# Substitutions in a minibinder against an SCP-2 family protein

The target was an SCP-2 sterol transfer family protein from Actinocorallia, or possibly one domain of it. Its binding site was a largely helical, nonpolar surface bordered by basic side chains.

Target sequence: MDDAPAESPFSQRVISLTRSWPHLRVERADCGVGVALTVDGGQVAHLHDDDAELLVGRASVDRIRPALECAGRIIPDGPAIRVRLEGESDVKLLLTLLSVAIKARRTEEGNGPWCRVARHRLAVP

Starting binder sequence: DEEEEDDDDEILDIMIEKLAKLLKFLAKPRKKKKSKRTSKTYRRYMEILMSKLQDLFTKLILRN

Here is the predicted structure of the unmutated complex.
């Protein structure tokens, strides 16, 4: 029995729209849950049902944090940001943020677990 | 004498600036919830703005 029933329509749309992006691959998330978008062997996005997390780097998060908190749609969390995918505008916002994450990949962070699922696994006794 | 990531850092800086502007714009309409016609026009404008920004960012990341 497949585990495909957990797919959000908007997460599926993100996957579909990004399949044409050069250098971007769709893989299973290395945290074990959901789908990842990968650039040059590094996962920069995890899609957990209708919740998306993007690895943009702590420096970039700090630079955009005031605007993120002002909008209330995007939650910063360490080197990552989270976006809830509830509509087409959220999908477009996520794609814009994904472009930032891809460009920001050249920073030096990202050595440890960064998504909520992976970090929770490290905390499990 | 330094073939470093100047351009990438500058591009990232521009992207963050544009993103911050978009996010502040998204925050503004919390108080306007009355007009149905204004909501439709606002939604269409938001879609156009998001598409233009997405197109710009895609071009910036597709540079080799």
């Amino acid at each position: 029995m497949d585990d495909a029933p957990a797919e959000s329509p908007f997460s599926q749309r993100v996957i579909s729209l990004t399949r044409s992006w050069p250098h971007l691959r769709v893989e299973r998330a290395d945290c074990g849950v959901g789908v990842a978008l990968t650039v040059d062997g590094g996962q920069v996005a995890h899609l957990h049902d209708d919740d998306a997390e993007l690895l943009v780097g702590r420096a970039s998060v700090d630079r955009i944090r005031p605007a993120l908190e002002c909008a209330g749609r995007i939650i910063p969390d360490g080197p990552a940001i989270r976006v809830r995918l509830e509509g087409e505008s959220d999908v477009k916002l996520l794609l814009t943020l994904l472009s930032v994450a891809i460009k920001a990949r050249r920073t030096e962070e990202g050595n440890g677990p960064w998504c909520r699922v992976a970090r929770h696994r490290l905390a499990v006794p | 004498d330094e073939e470093e990531e100047d351009d990438d850092d500058e591009i990232l800086d521009i992207m963050i600036e544009k993103l911050a502007k978009l996010l502040k714009f998204l925050a503004k309409p919390r108080k306007k919830k009355k007009s149905k016609r204004t909501s439709k026009t606002y939604r269409r404008y938001m879609e156009i703005l998001m598409s233009k920004l997405q197109d710009l960012f895609t071009k910036l990341i597709l540079r080799n």

The 64-residue binder met this site with two helices. Each trial modified the template, the best binder so far. All structures and binding outcomes described here came from computation, and none was measured.

## 1. I11L, L12D, L19V, Q54M

On binder helix 1, Ile11 and Leu12 touched target Lys103, and Leu19 touched Ile64 and Leu97; on helix 2, Gln54 met target Leu95. The modelled interface deteriorated, leaving no reliable pose. Charge at position 12 or lost bulk at 19 may have disrupted nonpolar packing.

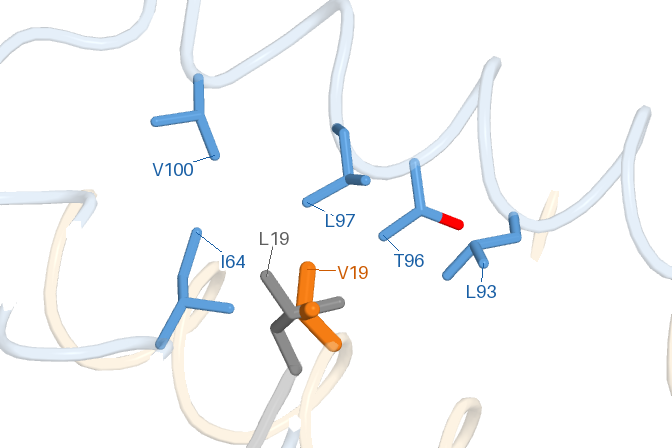
L19V near target Ile64 and Leu97, with the old side chain gray, the new one orange and target residues blue. Here and below, any dashes link polar atoms that lie close in one sampled model; some don't hold up in repeat predictions, and the text doesn't count them.

## 2. D9E

Binder Asp9, on helix 1, had no consistent target partner. Predicted affinity was essentially unchanged. The longer glutamate reached target Thr107, a contact that apparently added little.

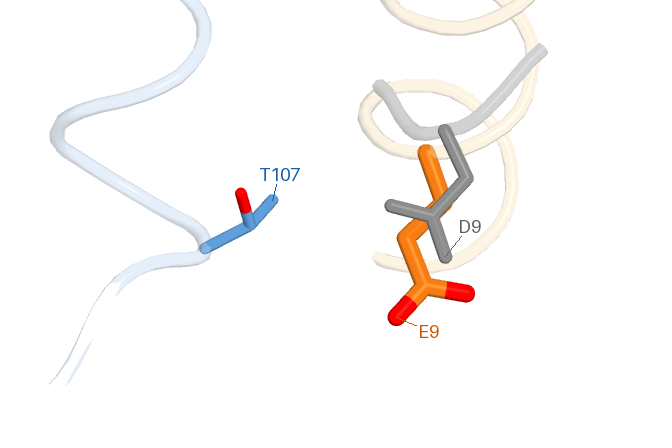
D9E beside target Thr107.

## 3. L23V, T58V

Binder Leu23 lay against target Ala67, Leu68, Ala71 and Ile74, while binder Thr58 grazed Trp21 and Ser99. The variant came out behind in the prediction and could not be placed confidently. Valine suits helices poorly, so adding one to each helix may have been costly.

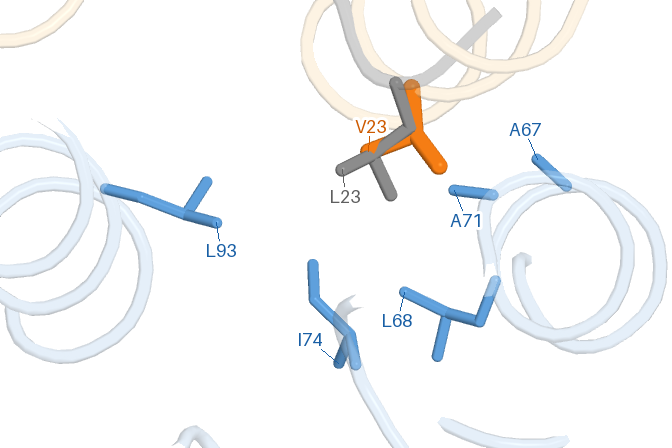
L23V among target Ala67, Leu68, Ala71 and Ile74.

## 4. D13T, A20E, L23M, Q54M

Binder Asp13 formed a salt bridge with target Arg63. Binder Ala20 brushed target Ala67, Leu23 covered the adjoining nonpolar patch, and Gln54 touched target Leu95. Predicted affinity decreased, and the pose became uncertain. Glutamate beside that patch was one possible cause.

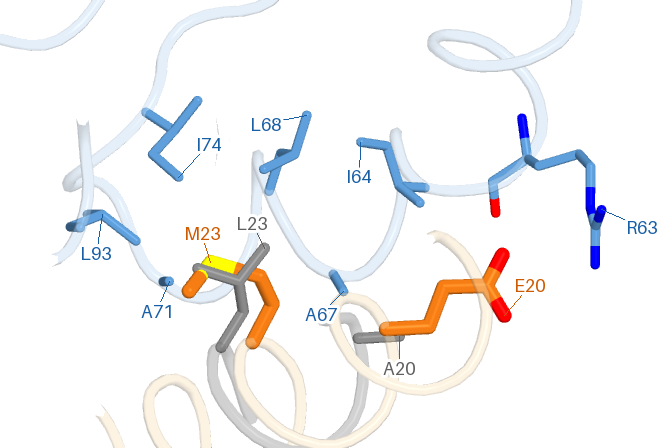
L23M and A20E near target Arg63, Ala67 and Leu68.

## 5. D13T, L26V, M50L, L62A

Binder Asp13 paired with target Arg63, Leu26 grazed target Leu93, Met50 touched target Lys92 and Leu93, and Leu62 met target Pro22. The prediction came out level, so the template was kept.

Target Arg63 now formed a hydrogen bond with binder Thr13 and a salt bridge with binder Asp9. Leu50 added target Ser89, while Val26 and Ala62 made no lasting contact. Gains and losses may have cancelled.

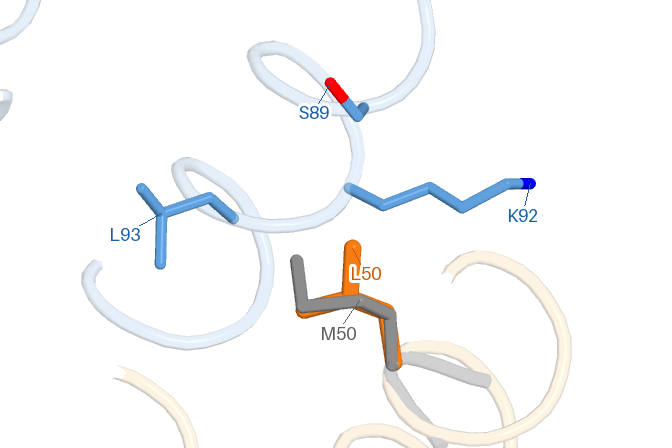
M50L beside target Ser89, Lys92 and Leu93.

## 6. L19M, Q54E, F57R, L60I

Binder Phe57 covered target Thr96, Ser99 and Val100. Leu19 touched target Ile64 and Leu97, Gln54 met target Leu95, and Leu60 skimmed target Lys103. The modelled interaction got weaker, with no dependable placement. Replacing an aromatic ring with a charge on a largely nonpolar surface was a plausible cause, though not isolated.

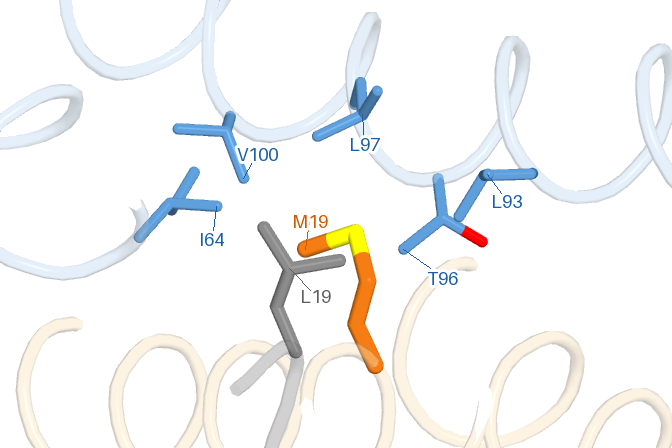
L19M near target Ile64, Leu97 and Val100.

## 7. I16L, M50W

Binder Ile16 contacted target Ser60, Arg63 and Ile64, and Met50 contacted target Lys92 and Leu93. Predicted affinity held steady, and neither substitution was retained. Leu16 kept the same partners, Trp50 exchanged target Lys92 for Thr96, and binder Leu19 lost target Ile64. Packing seemed merely redistributed.

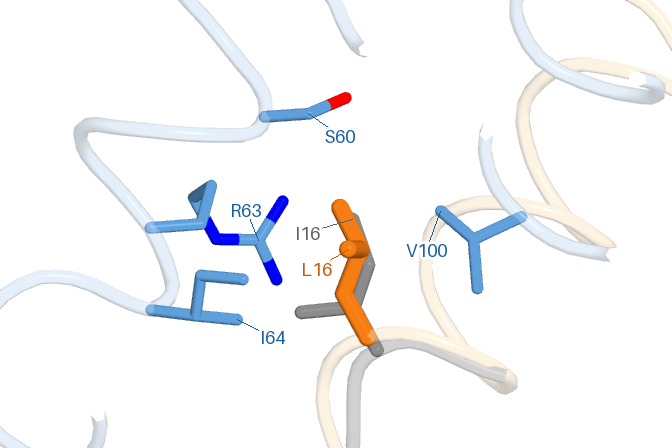
I16L beside target Ser60, Arg63 and Ile64.

## 8. Q54A, L62Y

On binder helix 2, Gln54 rested on target Leu95 and Leu62 on target Pro22. The modelled interface improved, and this variant became the template.

Tyr62 reached both Trp21 and Pro22 in a target loop. Ala54 made only glancing contacts, and binder Met50 lost target Lys92. Aromatic rings pack well against tryptophan and proline, while alanine favors helices, so either substitution could have helped.

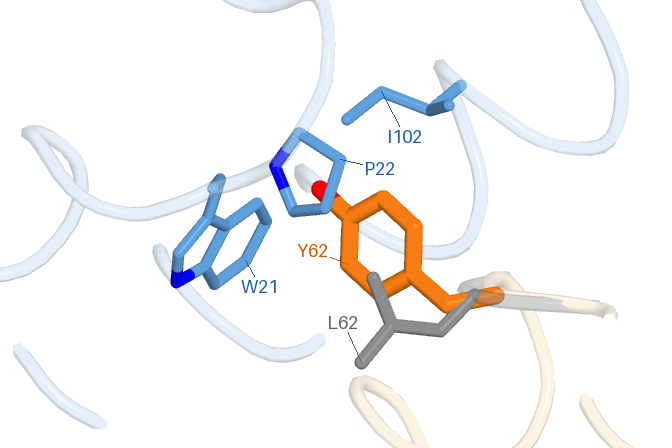
L62Y near target Trp21, Pro22 and Ile102.

## 9. L12A, L23Y

Binder Leu12 touched target Lys103 and Ala104, and Leu23 occupied the patch around target Ala67. Predicted affinity was far lower, and no credible pose emerged. Alanine probably removed useful packing, tyrosine may have crowded the patch, or both.

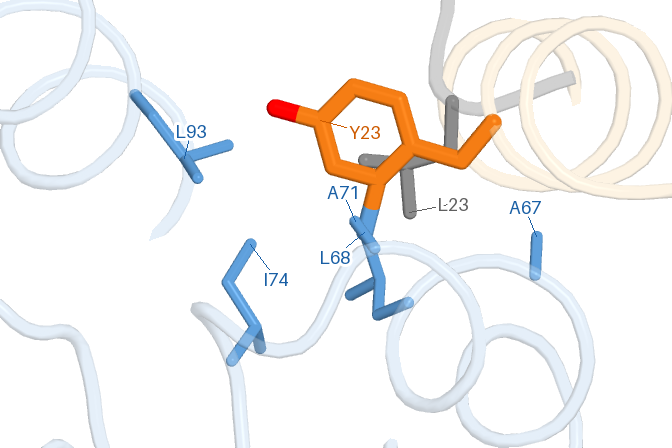
L23Y among target Ala67, Leu68, Ala71 and Ile74.

## 10. D13E, M15F, A20V, Y62M

Binder Met15 lay across target Ser99, Val100 and Lys103. Asp13 paired with target Arg63, Ala20 brushed target Ala67, and Tyr62 met target Trp21 and Pro22. The modelled interface deteriorated sharply, and the new contacts could not be assigned. Extra bulk at positions 15 and 20, or loss of the tyrosine ring, may have been responsible.

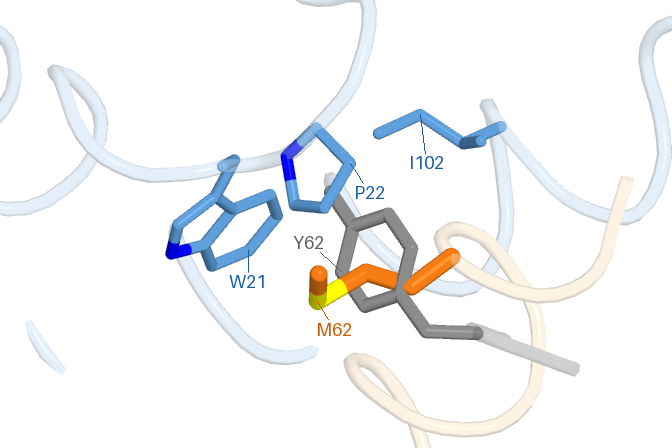
Y62M overlaid on the template's pose, near target Trp21, Pro22 and Ile102.

## 11. T58K

In the template, binder Thr58 on helix 2 leaned on target Trp21. Predicted affinity increased, and the substitution was carried forward. Lys58 kept that partner while binder Met50 lost target Ser89, so contacts did not explain the gain. Lysine's greater helix propensity may have contributed.

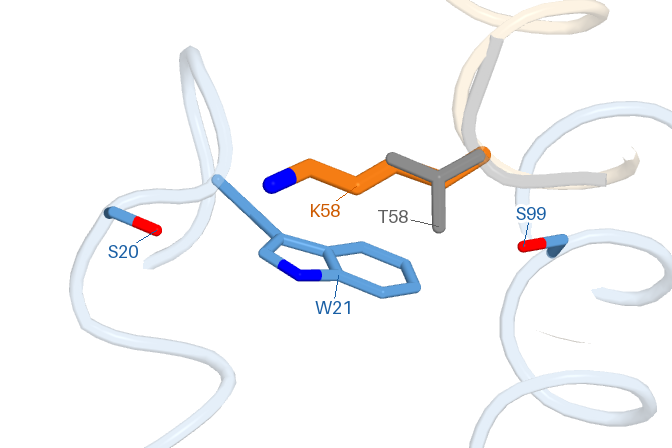
T58K near target Ser20, Trp21 and Ser99.

## 12. I16L, I61A

Binder Ile16 touched target Ser60, Arg63 and Val100, while Ile61 touched target Ser99, Ile102 and Lys103. The pair came out ahead in the prediction and entered the template.

Leu16 traded target Val100 for Ile64. Ala61 kept target Ser99 and formed a backbone hydrogen bond to Lys103. Binder Lys58 gained a backbone hydrogen bond to target Ser99, and binder Ala54 and Tyr62 reached target Lys92 and Ile102, respectively, although binder Leu53 and Phe57 lost some packing. The small alanine may have let helix 2 settle closer, but it was never tested alone.

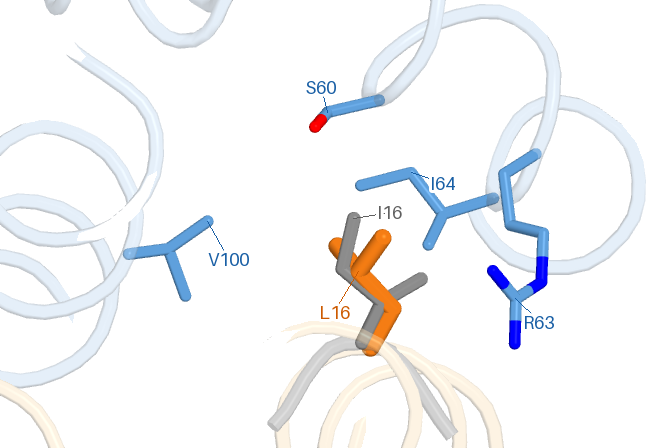
I16L among target Ser60, Arg63, Ile64 and Val100.

## 13. L16E, L60N

Binder Leu16 sat against target Ser60, Arg63 and Ile64, and Leu60 made a backbone hydrogen bond to target Lys103. The modelled interaction got much weaker, with no trustworthy pose. Burying glutamate against Ile64 may have cost more than the nearby arginine could repay, though L60N could also have contributed.

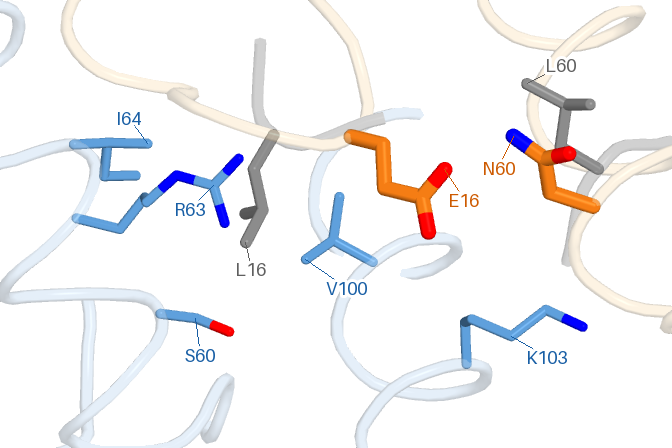
L16E and L60N overlaid on the template's pose, near target Arg63, Ile64 and Lys103.

## 14. A27W, L53K, K58L, Y62V

Binder Ala27 touched target Cys70 and Ala71, and Leu53 grazed target Thr96. Lys58 engaged target Trp21 and Ser99, while Tyr62 contacted target Trp21, Pro22 and Ile102. Predicted affinity was similar, and the template stayed.

Trp27 met target Ala71 and Arg73, Val62 retained only target Pro22, and positions 53 and 58 kept their partners. The new tryptophan packing possibly offset the lost tyrosine.

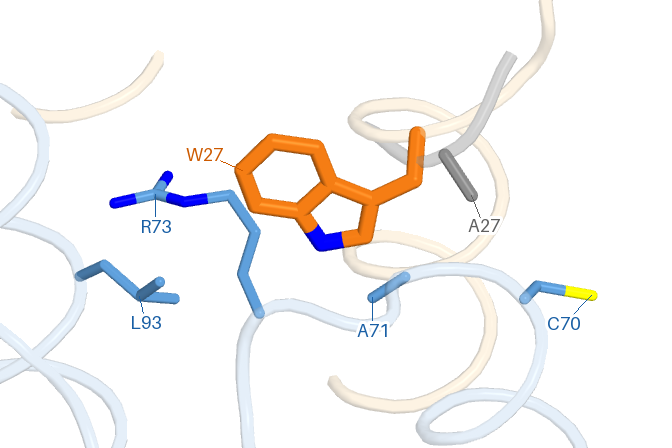
A27W near target Cys70, Ala71 and Arg73.

## 15. M50R, L60V

Binder Met50 rested on target Lys92 and Leu93, and the Leu60 backbone bonded to target Lys103. Predicted affinity was lower. Val60 preserved that bond, but Arg50 touched only target Ser89, and binder Ser51 and Ala54 lost target Lys92. Repulsion between arginine and that lysine, with lost nonpolar packing, was a likely explanation.

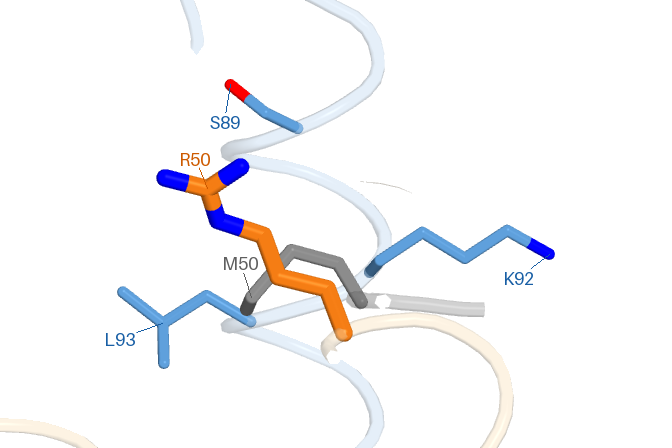
M50R beside target Ser89, Lys92 and Leu93.

## 16. K58L

Binder Lys58 touched target Trp21 and bonded through its backbone to Ser99. The modelled interaction was about as strong, and lysine was retained. Leu58 made the same contacts, suggesting that a helix-favoring aliphatic chain mattered more than charge.

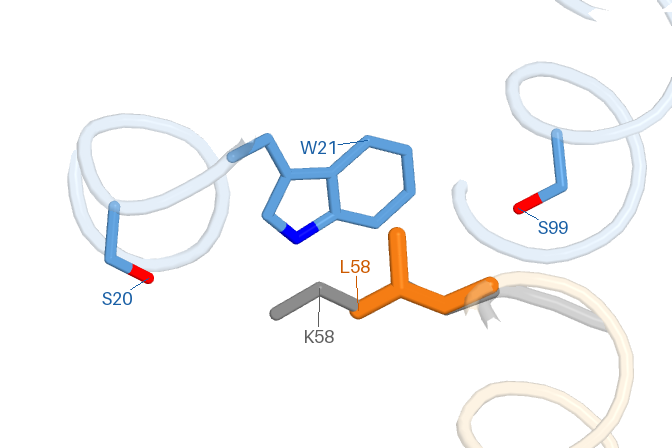
K58L near target Ser20, Trp21 and Ser99.

## 17. E3T, E5K, D9A, L53T

Binder Glu3, Glu5 and Asp9 lacked stable target partners, and Leu53 brushed target Thr96. Predicted affinity was higher, and all four substitutions were adopted. Ala9 and Thr53 only grazed target Thr107 and Thr96, respectively, and the others stayed clear, leaving the gain unexplained by contacts. Less repulsion within the binder's acidic N-terminus may have steadied helix 1.

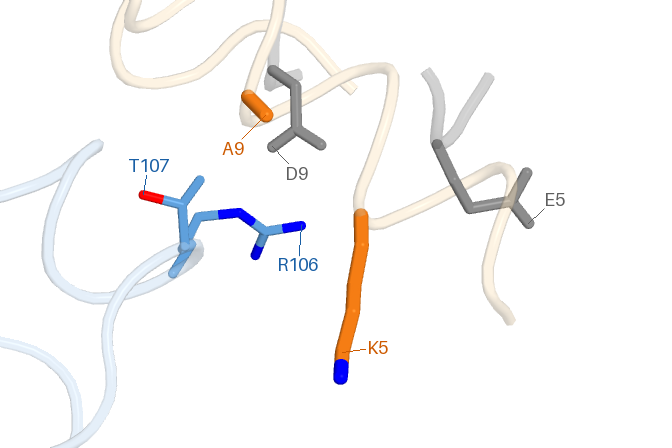
D9A and E5K with target Arg106 and Thr107.

## 18. L23V

Binder Leu23 contacted target Ala67, Leu68 and Ile74. Predicted affinity scarcely moved, and leucine stayed. Val23 reached the same residues, so the smaller side chain apparently sufficed. The decrease in trial 3 may therefore have reflected T58V or a less tolerant template.

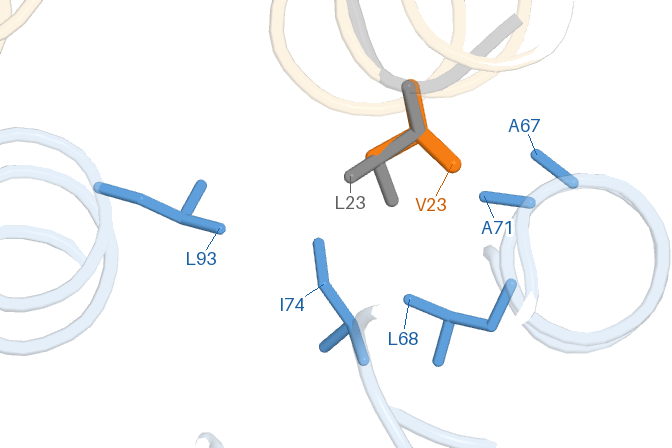
L23V among target Ala67, Leu68 and Ile74.

## The final design and the target's preferences

The best design arose in trial 17 and came out far ahead of the start in the prediction, with a confidently modelled interface. It carried E3T, E5K, D9A, I16L, L53T, Q54A, T58K, I61A and L62Y.

Final binder sequence: DETEKDDDAEILDIMLEKLAKLLKFLAKPRKKKKSKRTSKTYRRYMEILMSKTADLFKKLAYRN

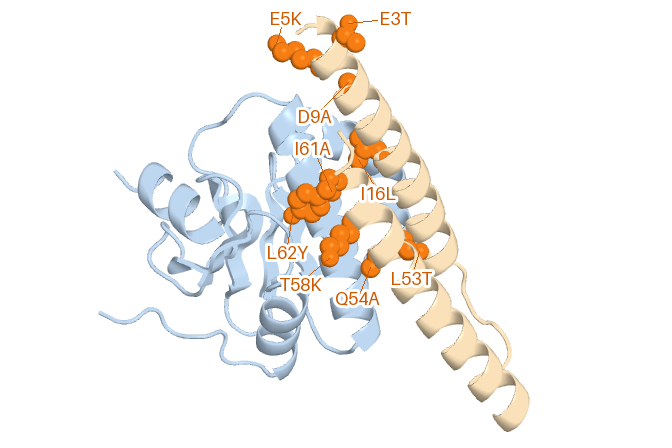
The final complex, with the target pale blue, the binder pale orange and side chains differing from the start as orange spheres.

On binder helix 1, the predictions favored a nonpolar face of Ile11, Leu12, Met15, Leu16, Leu19 and leucine or valine at 23. Beside it, binder Asp8 paired with target Lys103 and Arg106, and binder Asp13 with target Arg63. On helix 2, they favored a nonpolar residue at 50, aromatic Phe57, small residues at 54 and 61, and lysine or leucine at 58, with Tyr62 against the target's Trp21 and Pro22. Several of these preferences rested on combined substitutions.

Variants that put charge at binder positions 12, 16, 20, 50 or 57, or aromatic bulk at 15 or 23, all came out behind in the prediction. Although none of those substitutions was tested alone, the predictions favored avoiding them and keeping charges at the edge of a closely fitted nonpolar interface.